Scientist: The target is a transposase IS200-like domain-containing protein from a Blastocatellia bacterium, possibly just one domain of it. The site is a helical stretch and a neighbouring strand.

Its sequence is: MKGDYITFQDRGQPVGYLITFRSYGTWLHGDMRGSVDRNHRRYGTPLLPTSPQREARNCGLLKQSPVLLNSRQRAAVEFSIRETCHIREWSLWTLNIRTNHVHVVISSTSKPEAVLSALKANATRSMRDAGCWDNNLTPWAHGGSKRYLWTEEELASAIAYVQCDQGMPLS

The starting minibinder is: MEETKAKVLEVAENIKNMSKEEAFEKLKEILEEAGLPHASIMAYVFVHVRMKEPGGLTPEQSFDRVMKISQ

In silico complex, binder last:
């Protein structure tokens, strides 16, 4: 096995990527005191009740409400990821689509930035085509996580992580 | 698929009596005989899932999850 095996590492290519991207506005977990408008006090301004999402909108940080994916939206996202991988001839190992983020394990010769960008753009289009995203704004937070997987064992570990450590798949 | 599942579950029940490498090779052979694509990756995933902390997935739940890969 050792002498007959040629890996992506031998060619400077990873064997796969672990890709994660988040829905818009979901990075706001309850601490707005230190984020954006610590000095936004004015004479006569009443203190507002603290809701992370509400306060961010009140200060103009969010251009839309935080996005939590419903069942129809998650189905459109899954369809898009499977279709993108089929059309681009990328190997889709596994995915897990949550209300506020997406994990995908993929093998591709494309750069991980291109993979992430294509997955997010096509997922937005799929939701619009399915009638469950009806505005011009992106449903996604900027960027995403891209982890290189250099061996079959690392690829398998990432697959196991997505399947087992991220909670039960949502219906 | 039931015969393949039974063979995999037999390995899973005896996995603590095997090295990681022994379990991998046995699972790979079973999955290859069943004609499943990517038998090496699937066998590695199964070993990783089974070697995780106690109180995780049962052997059967692990099998069902692994079989959804690449579908």
């Amino acid at each position: 096995m050792k002498g007959d095996y040629i890996t992506f590492q031998d060619r400077g290519q990873p064997v796969g990527y672990l890709i994660t991207f988040r829905s818009y506005g979901t990075w706001l977990h309850g601490d707005m005191r230190g984020s954006v408008d610590r000095n936004h006090r004015r004479y006569g301004t009443p203190l507002l009740p603290t809701s992370p999402q509400r306060e961010a909108r009140n200060c103009g940080l969010l251009k839309q409400s935080p996005v939590l994916l419903n069942s129809r939206q998650r189905a459109a996202v899954e369809f898009s990821i499977r279709e993108t991988c089929h059309i681009r001839e990328w190997s889709l190992w596994t995915l897990n689509i949550r209300t506020n983020h997406v994990h995908v394990v993929i093998s591709s010769t494309s750069k991980p930035e291109a993979v992430l960008s294509a997955l997010k753009a096509n997922a937005t289009r799929s939701m619009r085509d399915a009638g469950c995203w009806d505005n011009n704004l992106t449903p996604w937070a900027h960027g995403g996580s891209k982890r290189y997987l250099w061996t079959e064992e690392e690829l398998a570990s990432a697959i196991a992580y997505v399947q087992c450590d991220q909670g039960m798949p949502l219906s | 698929m039931e015969e393949t599942k039974a063979k995999v579950l037999e390995v899973a029940e005896n996995i603590k009596n095997m090295s990681k490498e022994e379990a991998f090779e046995k699972l790979k052979e079973i999955l290859e005989e069943a004609g499943l694509p990517h038998a090496s990756i699937m066998a590695y995933v199964f070993v990783h899932v089974r070697m995780k902390e106690p109180g995780g997935l049962t052997p059967e739940q692990s099998f069902d999850r692994v079989m959804k890969i690449s579908q």

How are mutations judged?

Colleague: Every structure and outcome here comes from prediction, with nothing measured. Each trial is compared with the reference, the best design so far. The binder ends at residue 71, so higher numbers always belong to the target.

Scientist: The first trial pairs P37K with V49M. The binder's P37 is in a loop with no stable target contact, while V49, in helix 3, rests on A160 and C164.

Colleague: Predicted affinity rises, and this becomes the reference. M49 lies against Q163 and C164, and H48 moves from A156 to A160. K37 makes no lasting contact, so methionine's longer reach is the likelier cause, though it isn't tested alone.

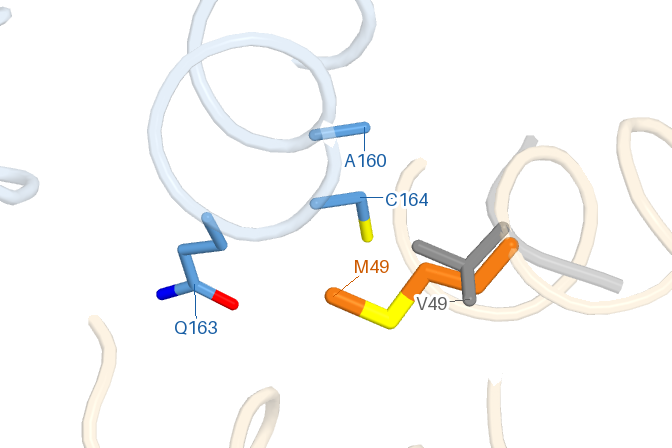
V49M beside target A160, Q163 and C164, with the old side chain gray, the new one orange and target residues blue. Each close-up shows one of several predicted models, with close polar atoms joined by dashes; the text counts only contacts that most of the models share.

Scientist: What about I41V with R65W? I41, in helix 3, touches W93, E152 and L155. R65, in helix 4, lies against Q163 and hydrogen-bonds to its backbone.

Colleague: The pair is predicted to impair binding. V41 adds A156, but W65 loses the hydrogen bond and the binder shifts, taking I69 off W93 and I159. Either mutation could be unsettling the fit.

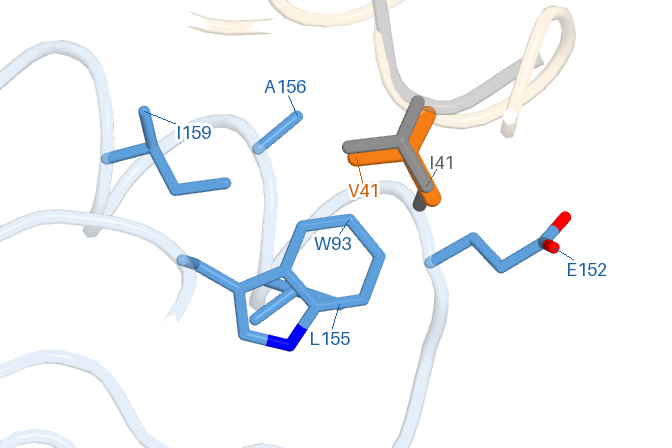
I41V with target W93, E152, L155, A156 and I159.

Scientist: And S40H with I69N? S40, in helix 3, grazes E152, and the loop residue I69 sits on W93 and I159.

Colleague: Predicted affinity falls. H40 hydrogen-bonds to E152, but N69 only brushes W93, T94 and Q163. Losing a hydrophobic contact may cost more than the new bond returns.

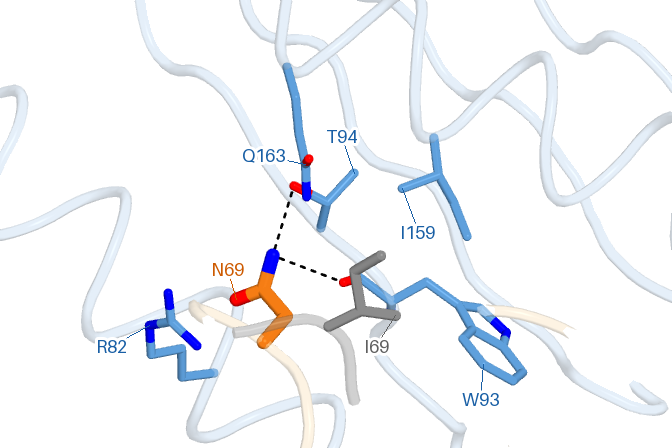
I69N near target W93, T94, I159 and Q163.

Scientist: P54M changes a loop proline that has no steady hold on the target.

Colleague: That is predicted to boost binding, so M54 joins the reference. It settles on A160 and C164, probably burying nonpolar surface that proline can't reach.

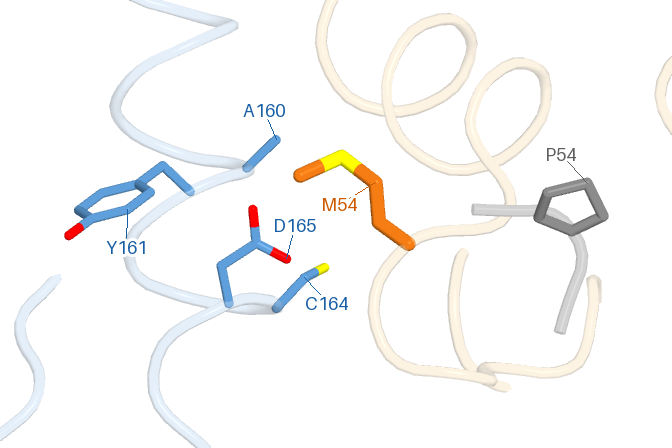
P54M by target A160, Y161, C164 and D165, with the old binder overlaid on the new pose.

Scientist: Take S40K with I41Q, replacing the light touch on E152 and the isoleucine against W93, E152 and L155.

Colleague: Predicted affinity falls sharply. K40 forms a salt bridge with E152 and Q41 hydrogen-bonds to it, but L155 is no longer contacted from position 41, and I69 leaves W93. Polar bonds seem a poor substitute for that hydrophobic packing.

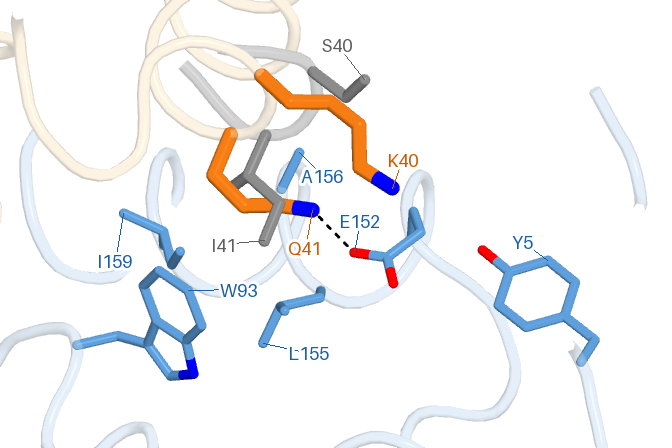
I41Q and S40K near target W93, E152 and L155.

Scientist: H38, in a binder loop, leans on W93. What does H38Y do?

Colleague: Predicted affinity is essentially unchanged, and the reference keeps histidine. Tyrosine also leans on W93, so either ring appears to serve.

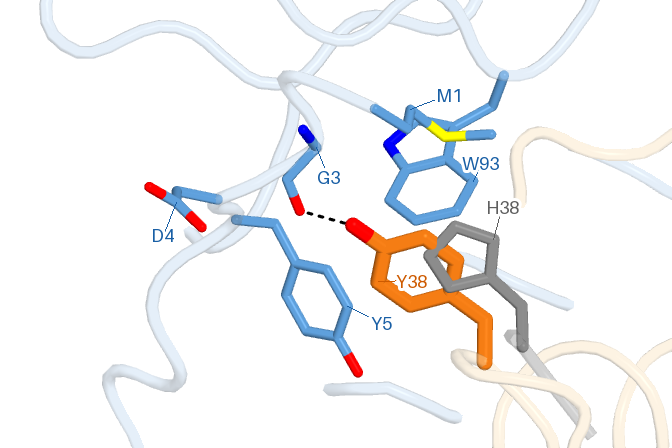
H38Y beside target Y5 and W93.

Scientist: And R65V? The arginine bonds to the Q163 backbone and here touches both Q163 and M168.

Colleague: Modelled binding holds level, so R65 stays. Valine still touches Q163 without the hydrogen bond, which suggests that bond contributes little.

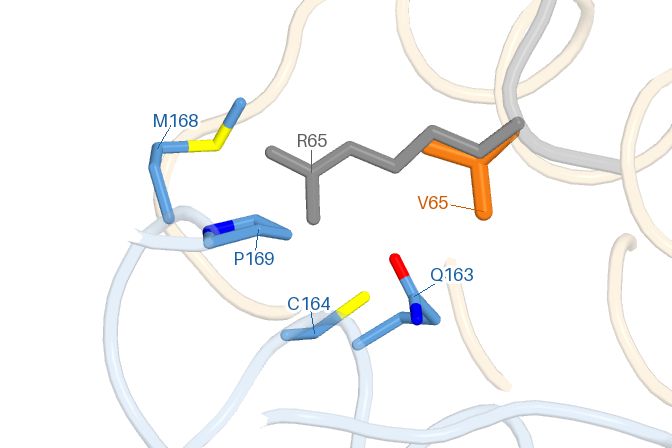
R65V with target Q163, C164 and M168.

Scientist: Now M54I with L57W. M54 covers A160 and C164, while L57, also in a loop, just brushes C164.

Colleague: Together they are predicted to diminish binding. W57 reaches Q163 and C164, but I54 gives up A160 and R65 loses its hydrogen bond. Isoleucine may be too short, or tryptophan may crowd its neighbours.

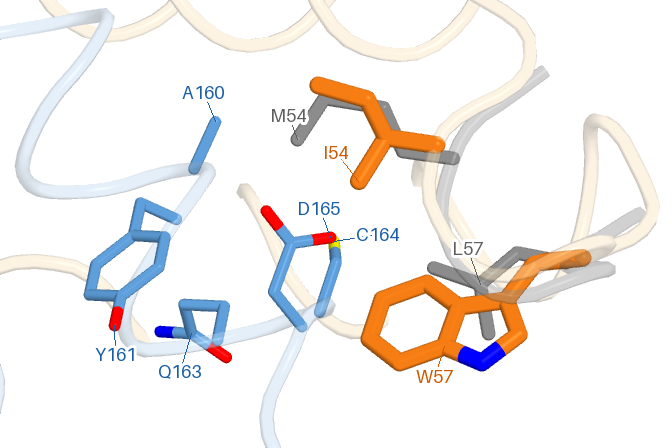
M54I and L57W around target A160, Q163 and C164.

Scientist: How about S40G with L57I? The old residues only skim E152 and C164, respectively.

Colleague: Predicted affinity falls. G40 has no stable contact, and I57 still skims C164. Such small contact changes don't explain the result, though glycine may loosen helix 3.

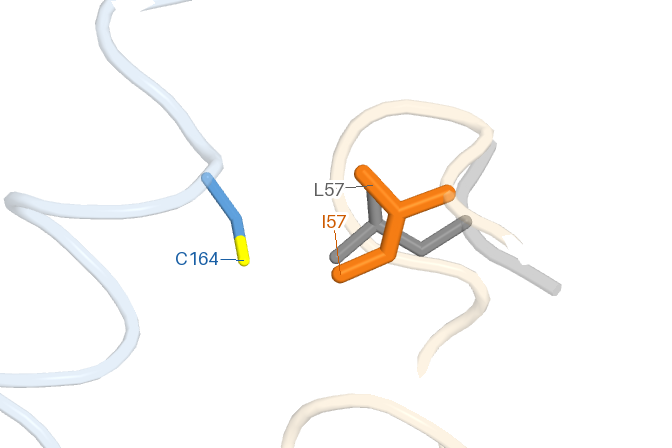
L57I next to target C164.

Scientist: Consider I41W with Y44D. I41 meets W93, E152 and L155, and Y44, a helical turn along, lies over E152, E153 and A156.

Colleague: This is predicted to impair binding severely, and the binder can't be placed reliably. Tryptophan may be too bulky, and aspartate would face two glutamates, but their effects can't be separated.

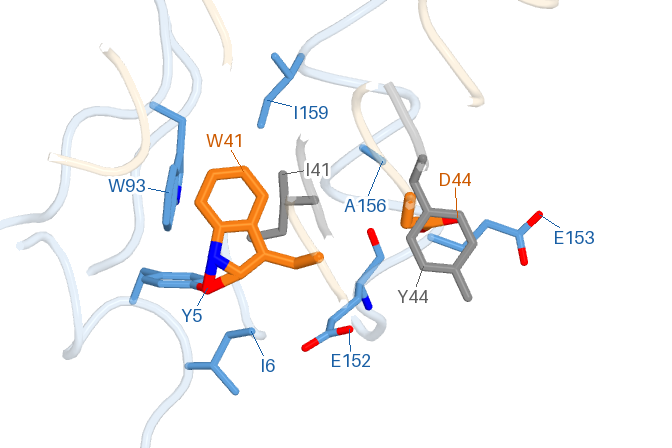
I41W and Y44D with target W93, E152, E153 and A156.

Scientist: What of K20L with M54E? K20, in helix 2, has a salt bridge to E153, and M54 rests on A160 and C164.

Colleague: Predicted affinity falls steeply. L20 loses the bridge, and E54 trades nonpolar packing for a negative charge near D165. Both changes plausibly work against binding this acidic surface.

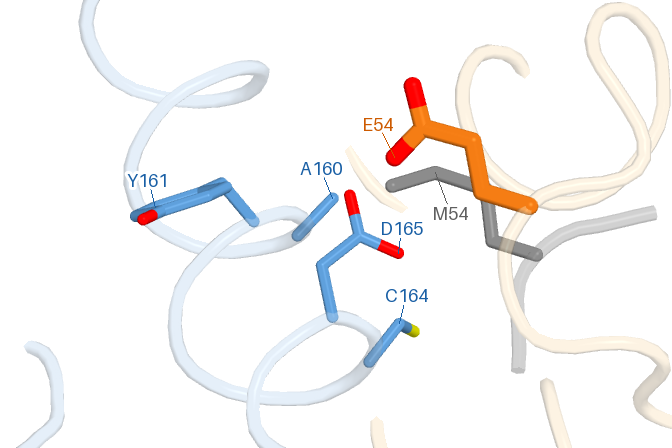
M54E near target A160, C164 and D165.

Scientist: Then H48K with R65A. H48, in helix 3, touches A156 and S157, while R65 contacts Q163 and M168.

Colleague: Predicted binding stays about the same, as does the reference. K48 touches and hydrogen-bonds to S157, and A65 bonds to Q163 through its own backbone. Again the arginine looks dispensable.

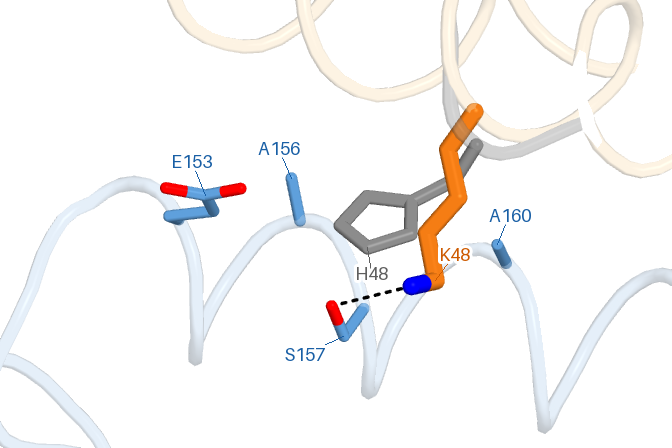
H48K with target E153, A156, S157 and A160.

Scientist: And V45L with S70F? V45, in helix 3, sits on A156, I159 and A160. S70, in the terminal loop, has no stable contact in this reference.

Colleague: The combination is predicted to diminish binding. L45 keeps the same partners and F70 reaches W93, but I69 leaves W93, Y44 leaves A156 and M49 leaves Q163. The added bulk may push neighbours out of place.

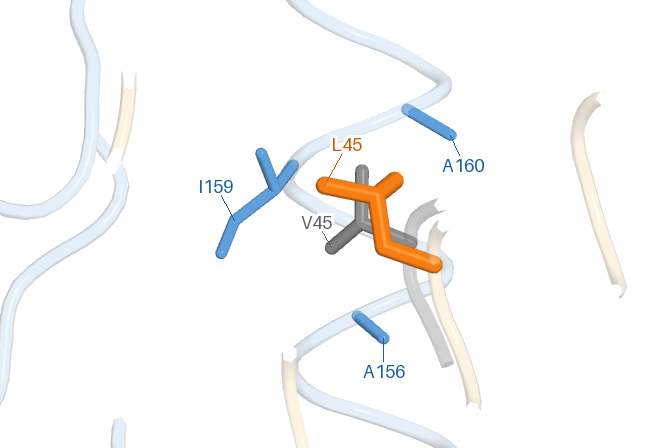
V45L against target A156, I159 and A160.

Scientist: What does I41Y do alone, at that contact with W93, E152 and L155?

Colleague: Predicted affinity falls drastically, and no dependable pose emerges. This mutation is isolated, so the space probably can't take a large ring. With the valine, glutamine and tryptophan trials, it suggests a close fit to isoleucine.

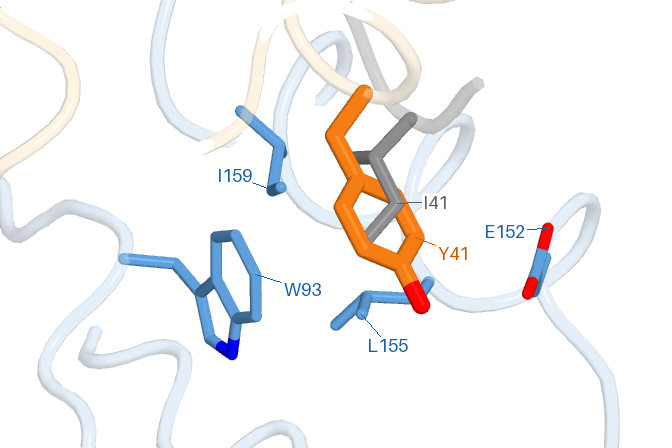
I41Y with target W93, E152, L155 and I159.

Scientist: How about Y44R with D64E? Y44 lies over E152, E153 and A156, and D64, in helix 4, has no steady target contact.

Colleague: They are predicted to improve binding, and both enter the reference. R44 forms salt bridges with both glutamates while still touching A156, and H48 gains a hydrogen bond to E153. E64 makes no lasting contact, so charge pairing at 44 is the likely reason.

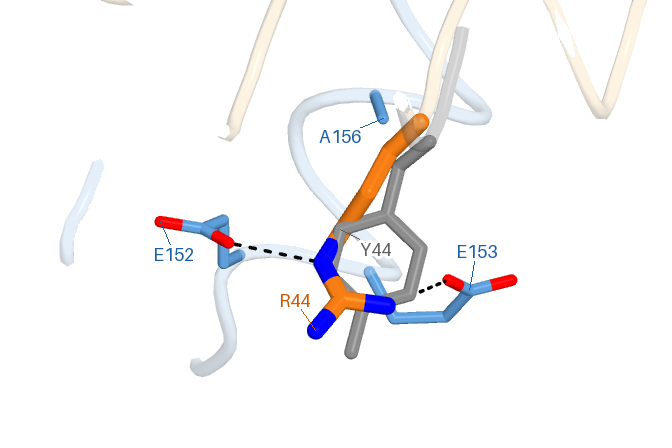
Y44R facing target E152, E153 and A156.

Scientist: Now R44E with R65A, changing the residues that bridge those glutamates and bond to Q163.

Colleague: A large fall in affinity is predicted. E44 sets a negative charge beside E152 and E153, and H48 lets go of E153. Since R65A is tolerated alongside H48K, repulsion at 44 is the probable cause.

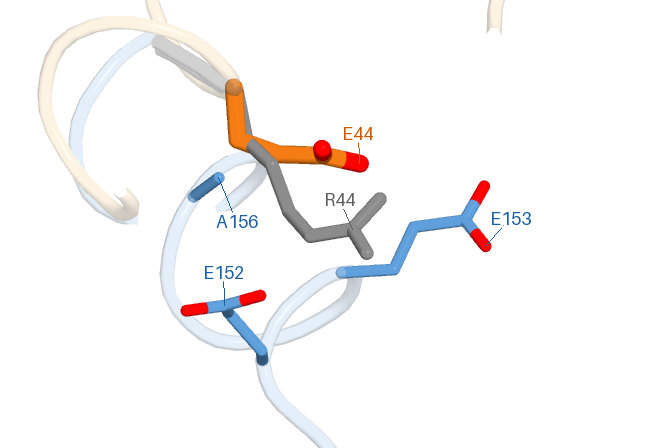
R44E beside target E152, E153 and A156.

Scientist: And R44Q with L57W, replacing the salt-bridging arginine and the leucine that grazes C164?

Colleague: That is predicted to impair binding. Q44 hydrogen-bonds to E152 and the E153 backbone, and W57 lies on C164, but the salt bridges go, along with the H48 and R65 hydrogen bonds. A neutral amide may hold less well than arginine, though W57 could contribute, as it features in another losing pair.

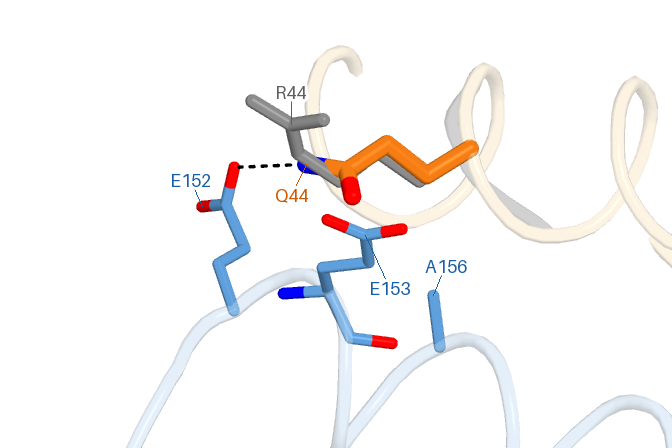
R44Q with target E152, E153 and A156.

Scientist: Which design is best overall?

Colleague: The one carrying P37K, Y44R, V49M, P54M and D64E. Its predicted affinity is far above the start's, and its interface is modelled with confidence.

Its sequence is: MEETKAKVLEVAENIKNMSKEEAFEKLKEILEEAGLKHASIMARVFVHMRMKEMGGLTPEQSFERVMKISQ

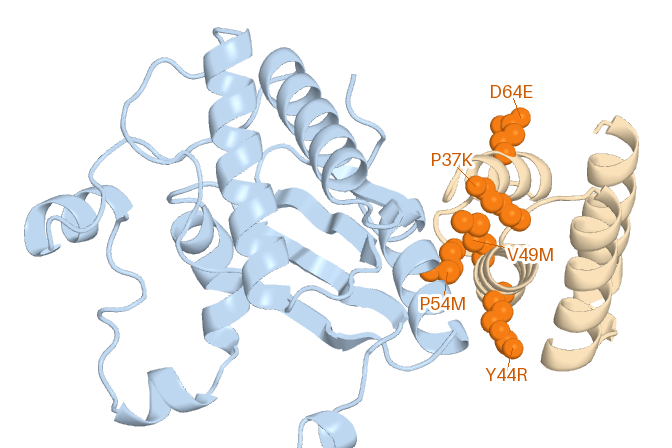
The whole final complex, with the target pale blue, the binder pale orange and side chains that differ from the start as orange spheres.

Scientist: So what does this target want from a binder?

Colleague: The predictions favor a snug hydrophobic centre: isoleucine at 41 against W93 and L155, valine at 45 over A156, I159 and A160, and isoleucine at 69 on I159. They favor long, flexible methionines at 49 and 54 around A160 and C164, and positive charge facing E152 and E153, from R44 and probably K20. Position 38 accepts histidine or tyrosine, and 65 tolerates small side chains.

They argue against large rings at 41, polar residues at 41 or 69, and acids at 44 or 54, although much of that evidence comes from paired mutations. Extra contacts bring no predicted gain in the trials where existing packing is lost to make them.